# Replacements in a minibinder against bacterial proline iminopeptidase

Target, proline iminopeptidase (possibly a single domain): MKIDIGGVKLWFDVEGAKLVPDGPEMKERPTLLLLHGGPGFDHSHLKPALSELSDVAQCVFLEHRGNARSDRCSPETWNLAQWGDDVYEFCQALGIEKPIVMGVSFGGFVAQSYAIRHPEHPAKLILSSTSATLRRDRIYDMFERLGGAEARQLAETFWSDARNADILGPYIESCLPLYNQTPQGTDWVVRSIMNAELLGDFFKPGGEGFSFDFRPDLAKIQCPILVMTGEMDPVTPPPQSEDIFAALPDGLAEMHIFKGCGHGVERDDKNAALKTIREFIGA

Starting minibinder: MKKLDEEEKEALRKLLKQAEDGNPAAFLMMAEKLALSNVAGVIIKQFKESGYDPKEAFKKLKKYLEE

Predicted complex (target, then binder):
Amino acid sequence: MKIDIGGVKLWFDVEGAKLVPDGPEMKERPTLLLLHGGPGFDHSHLKPALSELSDVAQCVFLEHRGNARSDRCSPETWNLAQWGDDVYEFCQALGIEKPIVMGVSFGGFVAQSYAIRHPEHPAKLILSSTSATLRRDRIYDMFERLGGAEARQLAETFWSDARNADILGPYIESCLPLYNQTPQGTDWVVRSIMNAELLGDFFKPGGEGFSFDFRPDLAKIQCPILVMTGEMDPVTPPPQSEDIFAALPDGLAEMHIFKGCGHGVERDDKNAALKTIREFIGA
Amino acid sequence: MKKLDEEEKEALRKLLKQAEDGNPAAFLMMAEKLALSNVAGVIIKQFKESGYDPKEAFKKLKKYLEE
Repeated sequence: MKIDIGGVKLWFDVEGAKLVPDGPEMKERPTLLLLHGGPGFDHSHLKPALSELSDVAQCVFLEHRGNARSDRCSPETWNLAQWGDDVYEFCQALGIEKPIVMGVSFGGFVAQSYAIRHPEHPAKLILSSTSATLRRDRIYDMFERLGGAEARQLAETFWSDARNADILGPYIESCLPLYNQTPQGTDWVVRSIMNAELLGDFFKPGGEGFSFDFRPDLAKIQCPILVMTGEMDPVTPPPQSEDIFAALPDGLAEMHIFKGCGHGVERDDKNAALKTIREFIGA
Repeated sequence: MKKLDEEEKEALRKLLKQAEDGNPAAFLMMAEKLALSNVAGVIIKQFKESGYDPKEAFKKLKKYLEE
């Protein structure tokens, strides 16, 4: 489905009922707004694992401006401030009040931008496998811990110039297997709609991917926050979640480090990830 | 290593299209999701057999899909 949010059409999908029976009455479930990673991905990597949360919430999967089935728009609008405001305007267009917003990876950057810019709007925030700022030094340290000096060297080359085609084979062989513990099915890739230009624009030299820093502004968030991270995540290592947790207002946040999980706790330990999320939602 | 089924071959076709569009980062993003899979195993084999030359590896992968 698509909705116009003021001259831009954003694609979304809905799973789960808003109203459920509760004895003689109907009970309203919360809206869980789910923000995909990338940038330049679609929502499909969030399914089927996060679809199971439809037992406690109405799940709304949003595709960001410039991504997948949403309007592409111009590259000048591909920034975290705009994506954060788009989440708010999307909710306004649909009459969604006080959503629970979950962001995974890049979707966590968007969720933070949204909650900082619109601190009264979310009911709760879930930040999974994400960062308040990227720290290449910590990425390299985790690759070295997981795969030794050779994995570190390859990561240093890749994260300095992702357009270096000569690194492609060695990186796929030695670094990509360190991202996760569990093979993913191929159905996501087959179904996916990608914007490689958007990814390249975000992570270009001088691009926002290496310059954003939410740490000074995280204290503006006014809702309960769940921070989730994989113990073995080389892309957003545990110190990144520790920085988020330390910058959040006292008494609002809880943090969980998932043993044996890499970049995507719902991929590597779905049952533990979903249990933690359900408990946080209050079901 | 098992031969790829039709869904696995379709995933590989989508990866190769991204590389033909000249964006190695997009290829890596999709390959990340295929890490630890049979598709990743085929990709790694063809890169190794090509001496890690991306152009030769992509030619071998296209030929593999023509079987």

Every structure and every effect on binding described here comes from computation, not experiment.

## L36N+F47K

Q: Does L36N+F47K make the starting binder less effective in the prediction?

A: Yes, much less, and no reliable pose emerges. Binder Leu36, in a loop, rests against target Pro177 and Gln181 through Pro183, while binder Phe47 covers target Leu168 and Gly169. A charged lysine plausibly suits that nonpolar patch poorly, though the replacements are not tested separately.

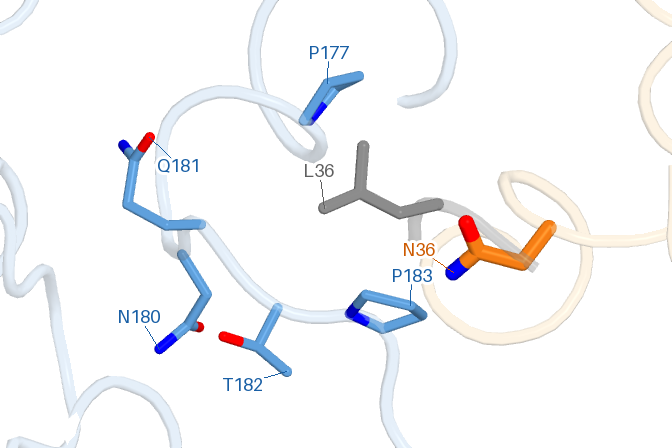
L36N overlaid on the earlier pose near target Pro177 and Pro183, with the old side chain gray, the new one orange and target residues blue. In every panel, a dashed line is a polar contact in that particular model; the discussion ignores those that don't recur across predictions.

## E8K+L36M

Q: Following E8K+L36M, how does modelled binding compare with the parent sequence, the best design so far?

A: It is far worse, with no dependable placement. Binder Glu8 only grazes target Thr186, and methionine keeps position 36 hydrophobic, so the old contacts offer little explanation.

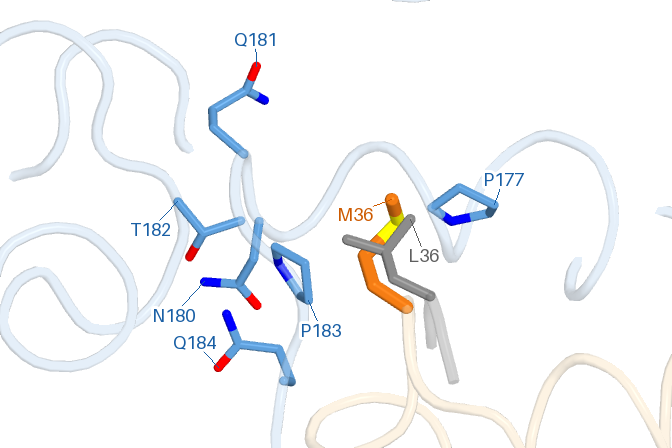
L36M beside target Pro177, Pro183 and Gln184.

## E10I+M29E+K33Y

Q: Should E10I+M29E+K33Y be considered a predicted gain in binding?

A: No, it is a large loss, and the pose is uncertain. In the parent sequence, Glu10 touches target Val190, Lys33 lies against target Phe41 and Trp188, and Met29 nestles among target Phe41, Met194 and Leu199. Putting a carboxylate in methionine's greasy surroundings is a likely cost.

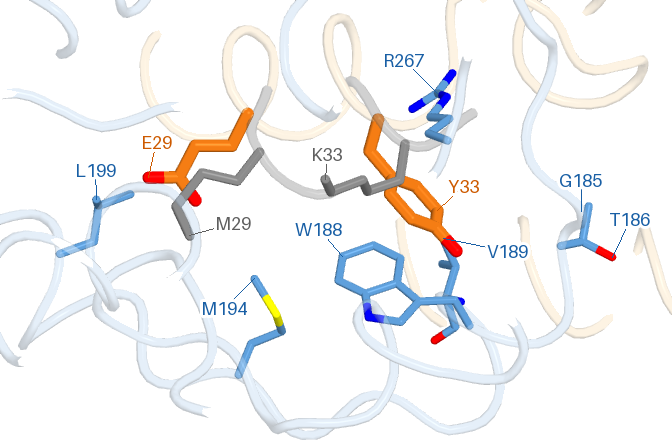
K33Y and M29E overlaid on the earlier pose near target Trp188, Met194, Leu199 and Arg267.

## E7S+E32F

Q: True or false: E7S+E32F is expected to outperform the parent sequence.

A: False, it falls far short and has no convincing pose. Binder Glu7 hydrogen-bonds to target Thr186, and binder Glu32, on the second helix, lies along target Leu176 and Tyr179. Those neighbours seem to invite phenylalanine, but a rigid ring may not fit where a flexible chain does.

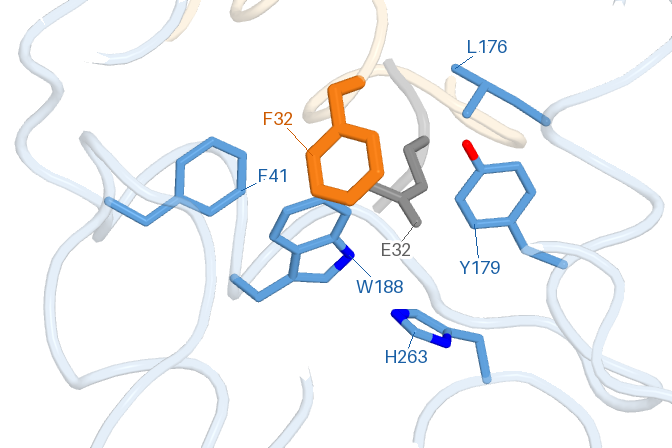
E32F with target Phe41, Leu176 and Tyr179.

## E7R+F47K

Q: Does E7R+F47K weaken predicted binding?

A: Yes, greatly, leaving no trustworthy pose. Arginine reverses the binder's charge beside target Thr186, and lysine again removes the ring over target Leu168. Both F47K candidates fare badly, which casts suspicion on that replacement without isolating it.

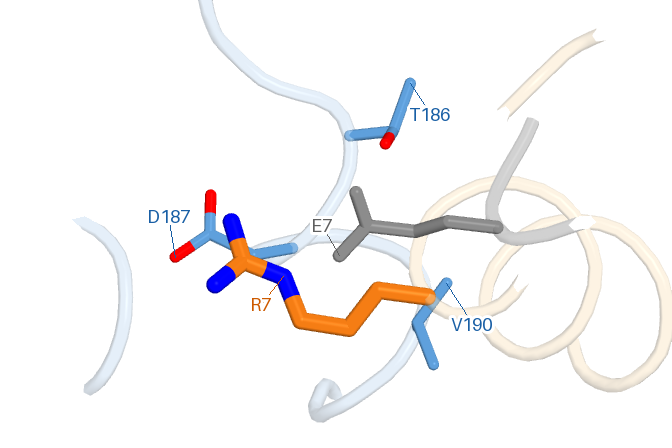
E7R overlaid on the earlier pose near target Thr186, Asp187 and Val190.

## K33N+L36N

Q: How does K33N+L36N compare with the parent sequence in computed binding?

A: It binds better and becomes the new parent sequence. Binder Lys33 sits near the like charge of target Arg267, whereas neutral Asn33 hydrogen-bonds to that arginine and still touches target Trp188. Binder Asn36 stays against target Pro177 and Pro183 and adds hydrogen bonds to the backbone of Pro177 and Asn180. Relieved repulsion and the new bonds may both help. Since L36N is tolerated here, F47K looks the likelier cause of the first candidate's loss.

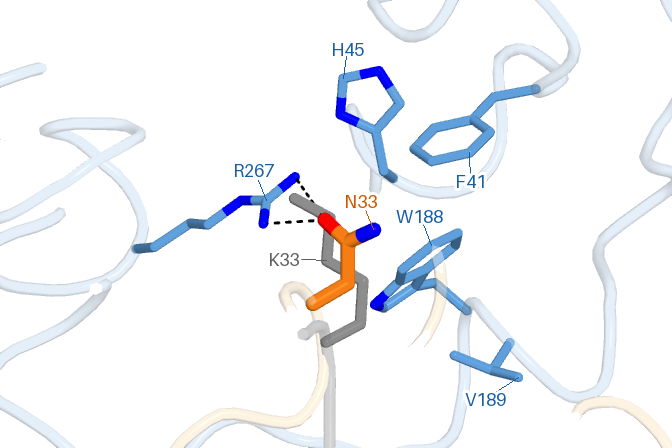
K33N with target Phe41, Trp188 and Arg267.

## L15Q+E32H+A35M

Q: Is L15Q+E32H+A35M a gain-of-binding candidate in the model?

A: No, it loses heavily and cannot be placed with confidence. In the parent sequence, Leu15 has no lasting target contact, Glu32 leans on target Tyr179, and Ala35 shares a backbone hydrogen bond with target Gln184. Bulkier residues at 32 and 35 may disturb this close approach.

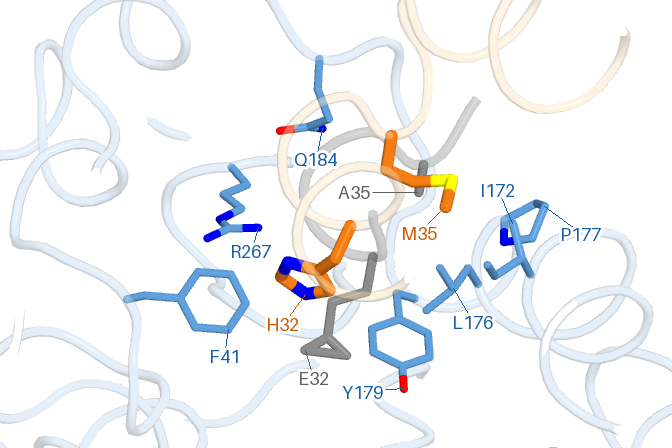
E32H and A35M with target Leu176, Pro177, Tyr179 and Gln184.

## L28F+E32H

Q: True or false: L28F+E32H would beat the parent sequence in predicted binding.

A: False, it trails by a wide margin. Binder Leu28 fits among target Phe158, Leu168, Tyr171 and Ile172. Phenylalanine keeps all but Ile172, which binder Phe27 also loses, while binder His32 still touches target Tyr179. The larger ring may prop the helix away from Ile172, though the histidine could also contribute.

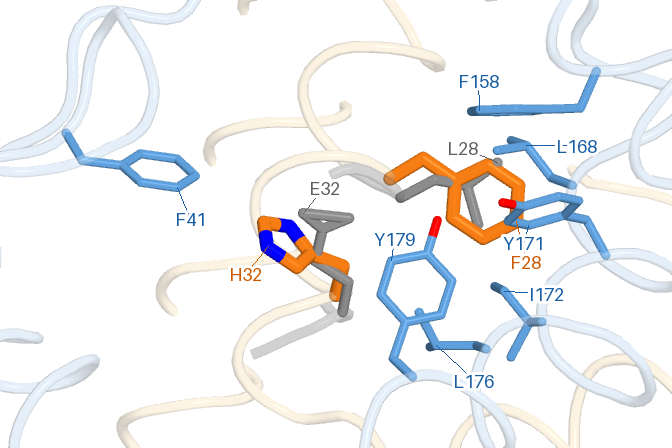
L28F and E32H with target Phe158, Leu168, Tyr171, Ile172 and Tyr179.

## F27Y+L28A+S37D

Q: Is the binder predicted to be less effective with F27Y+L28A+S37D?

A: Yes, far less, with no credible pose. Alanine probably leaves Leu28's hydrophobic pocket underfilled. The binder also gains a hydroxyl at 27, beside target Leu168 and Ile172, and a charge at 37, which only brushes target Gln184 in the parent sequence.

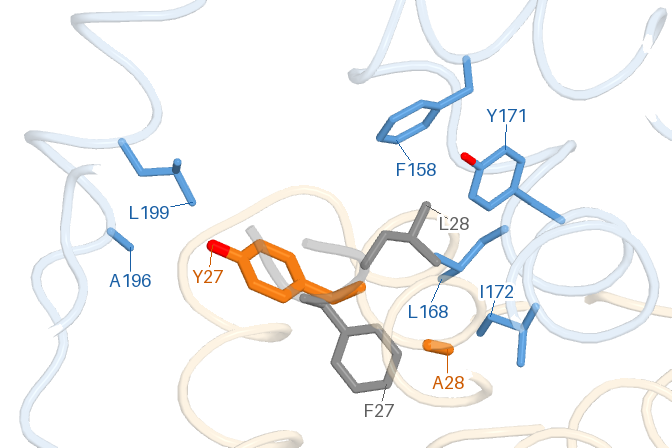
F27Y and L28A overlaid on the earlier pose near target Phe158, Leu168 and Ile172.

## K14F+I44V+F58H

Q: Following K14F+I44V+F58H, how does predicted binding compare with the parent sequence?

A: It is much worse. Binder Lys14 hydrogen-bonds to the backbone of target Val190 and Ser192, which phenylalanine's ring cannot do, and Phe14 hardly reaches the surface. Binder His58 loses Phe58's contact with target Leu168, while binder Val44 keeps target Ile172 and Glu173. The losses at 14 and 58 are the more evident suspects.

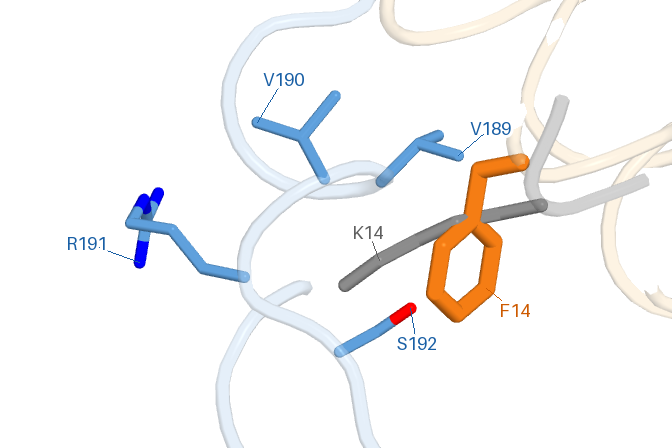
K14F with target Val189, Val190 and Ser192.

## E8A+E10Y+N36D

Q: Should E8A+E10Y+N36D count as a computed gain in binding?

A: No, it is a large loss. Binder Ala8 gives up only a glancing contact, and binder Tyr10 still meets target Val190. Binder Asp36, however, loses the hydrogen bonds to target Pro177 and Asn180 and merely skims Gln184. Aspartate has asparagine's shape but no amide hydrogens to offer backbone carbonyls, which may explain much of the decline.

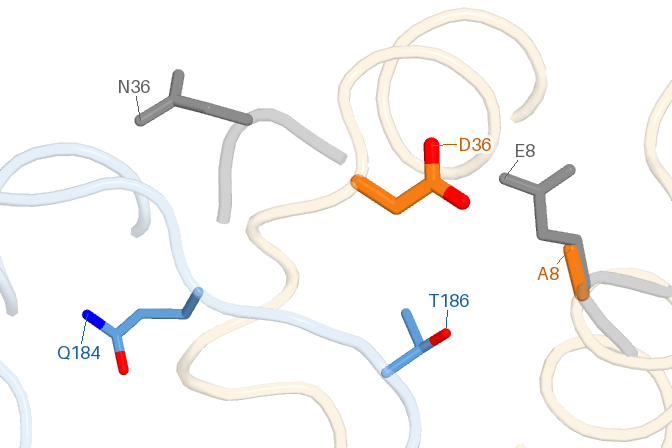
N36D and E8A near target Gln184 and Thr186, with the old binder overlaid on the new pose.

## K14S+L15Q+A25V

Q: True or false: K14S+L15Q+A25V is predicted to outperform the parent sequence.

A: True, and all three replacements carry forward. Binder Ser14 still touches target Val190 but loses lysine's hydrogen bonds. Binder Gln15, at a previously idle position, bonds to the backbone of target Val189 and Ser192, and binder Gln18 gains bonds to the backbone of target Ser192 and Met194. Binder Val25 trades alanine's contact with target Ala162 for Arg163, Ala196 and Leu199. The added bonds and fuller packing plausibly outweigh the losses, which include binder Glu7's bond to target Thr186.

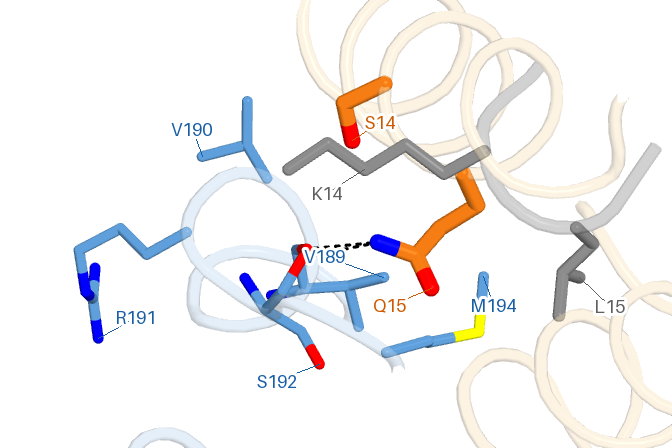
K14S and L15Q with target Val189, Val190, Ser192 and Met194.

## F27M+Y52N

Q: Does F27M+Y52N make the modelled binder less effective?

A: No, more effective, and this candidate becomes the parent sequence. Binder Met27 loses the ring's contact with target Ile172 and scarcely reaches Leu168. Binder Asn52 stays on target Gly169 and Pro170 but lacks tyrosine's hydrogen bond to Glu173. Elsewhere, binder Asn33 picks up target Val189 and binder Pro54 picks up target Ala165. The contacts do not clearly account for the gain.

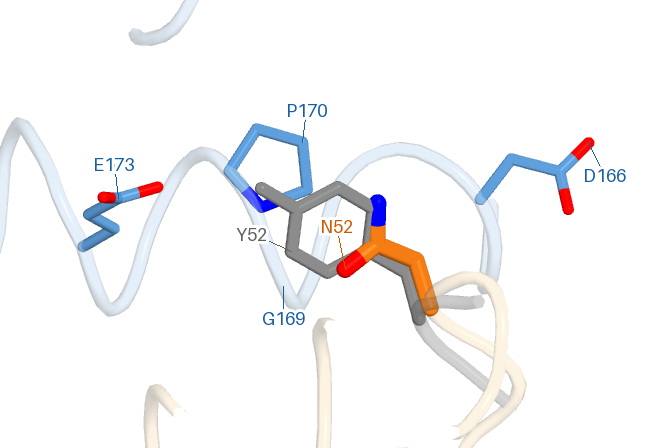
Y52N with target Gly169, Pro170 and Glu173.

## E32H+A35M

Q: With E32H+A35M, how does expected binding compare with the parent sequence?

A: It is worse. Binder His32 keeps target Phe41 and Tyr179 but loses Leu176, while binder Met35 reaches target Ile172, Leu176 and Pro177. Binder Asn33 also loses a hydrogen bond it has formed with target Ser192. Methionine's extra packing apparently does not compensate, and every candidate with E32H has fallen behind.

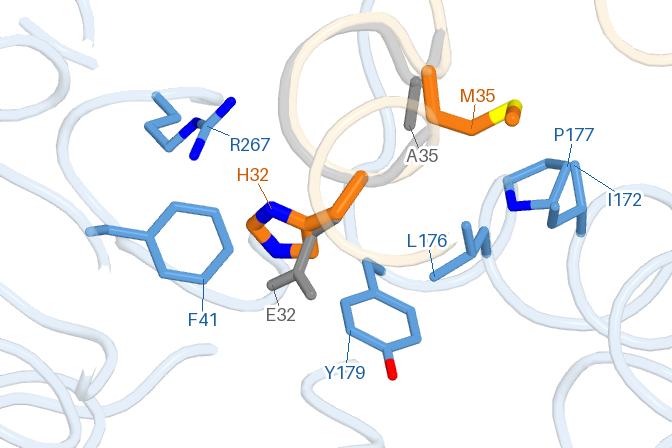
E32H and A35M with target Phe41, Ile172, Leu176 and Tyr179.

## E7Y+A11F

Q: Is E7Y+A11F a predicted gain-of-binding candidate?

A: No, it loses badly, and its pose is unreliable. On the binder's first helix, Glu7 rests on target Asp187 and Ala11 on target Val189. Alanine lets a helix lie close to its partner, so a ring at 11 could crowd the surface.

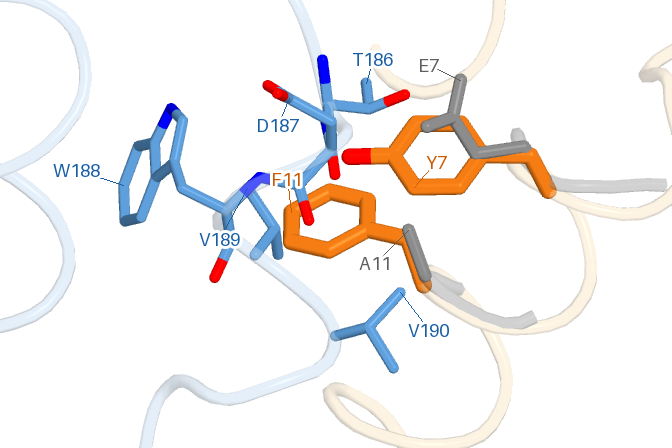
A11F and E7Y overlaid on the earlier pose near target Thr186, Asp187 and Val189.

## L28F+G41K

Q: True or false: L28F+G41K would outdo the parent sequence in the prediction.

A: False, it does far worse, with no well-defined pose. Binder Gly41 has no consistent target contact, whereas binder Leu28 sits against target Phe158, Leu168 and Tyr171. A second poor result with L28F suggests a pocket sensitive to shape, although lysine might upset the binder's own packing.

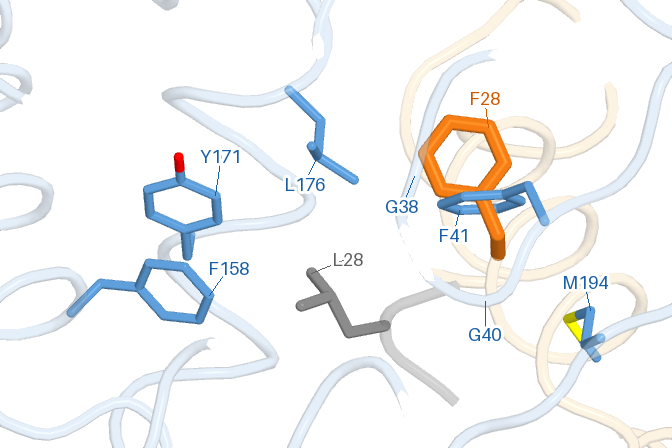
L28F overlaid on the earlier pose near target Phe41, Phe158 and Tyr171.

## L28M+A31G+K48Y

Q: Does L28M+A31G+K48Y reduce computed binding?

A: Yes, sharply, and the placement is doubtful. Methionine reshapes the binder's pocket residue, glycine removes Ala31's methyl from target Ile172 and may loosen the helix, and tyrosine cannot keep Lys48's salt bridge with target Glu173. Any of these could contribute.

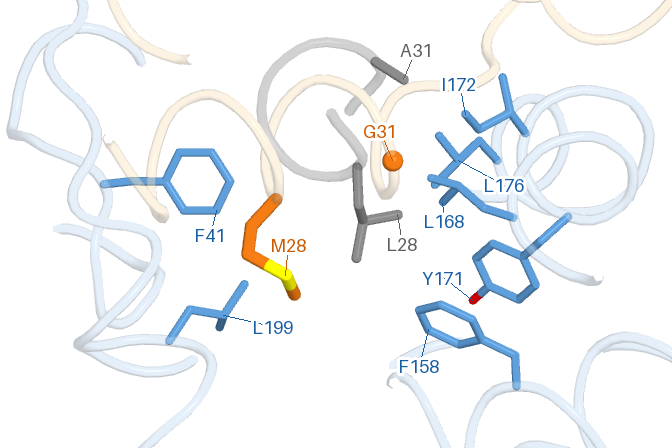
L28M and A31G overlaid on the earlier pose near target Phe158, Leu168, Tyr171 and Ile172.

## What the predictions favor

The best design carries K14S+L15Q+A25V+F27M+K33N+L36N+Y52N and is predicted to bind far better than the start, with a confidently modelled interface.

Its sequence: MKKLDEEEKEALRSQLKQAEDGNPVAMLMMAENLANSNVAGVIIKQFKESGNDPKEAFKKLKKYLEE

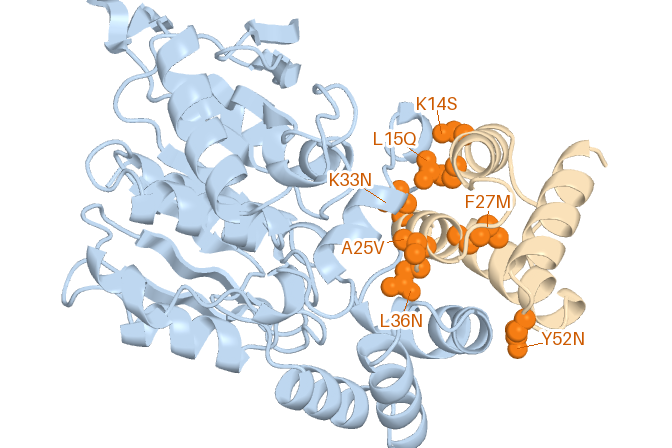
The whole final complex, with the target pale blue, the binder pale orange and side chains that differ from the start as orange spheres.

Because replacements come in groups, each individual preference is an inference. The predictions favor a hydrophobic centre on the binder's second helix: Leu28 against target Phe158, Leu168 and Tyr171, Met29 against target Phe41, Met194 and Leu199, and Val25 against target Ala196 and Leu199. On the third helix, binder Ile44 and Phe47 cover target Ile172, and binder Lys48 pairs with target Glu173.

Around this centre, they favor neutral amides. Binder Gln15 and Gln18 bond to exposed target backbone between Val189 and Met194, binder Asn36 to the backbone of target Pro177 and Asn180, and binder Asn33 to target Ser192. Small side chains appear to suit binder positions 11, 14 and 35.

The predictions discourage charges at binder positions 29 and 47, aspartate at 36, a positive charge near target Arg267, rings at binder positions 11, 14 and 32, and exchanging Leu28 for alanine, methionine or phenylalanine.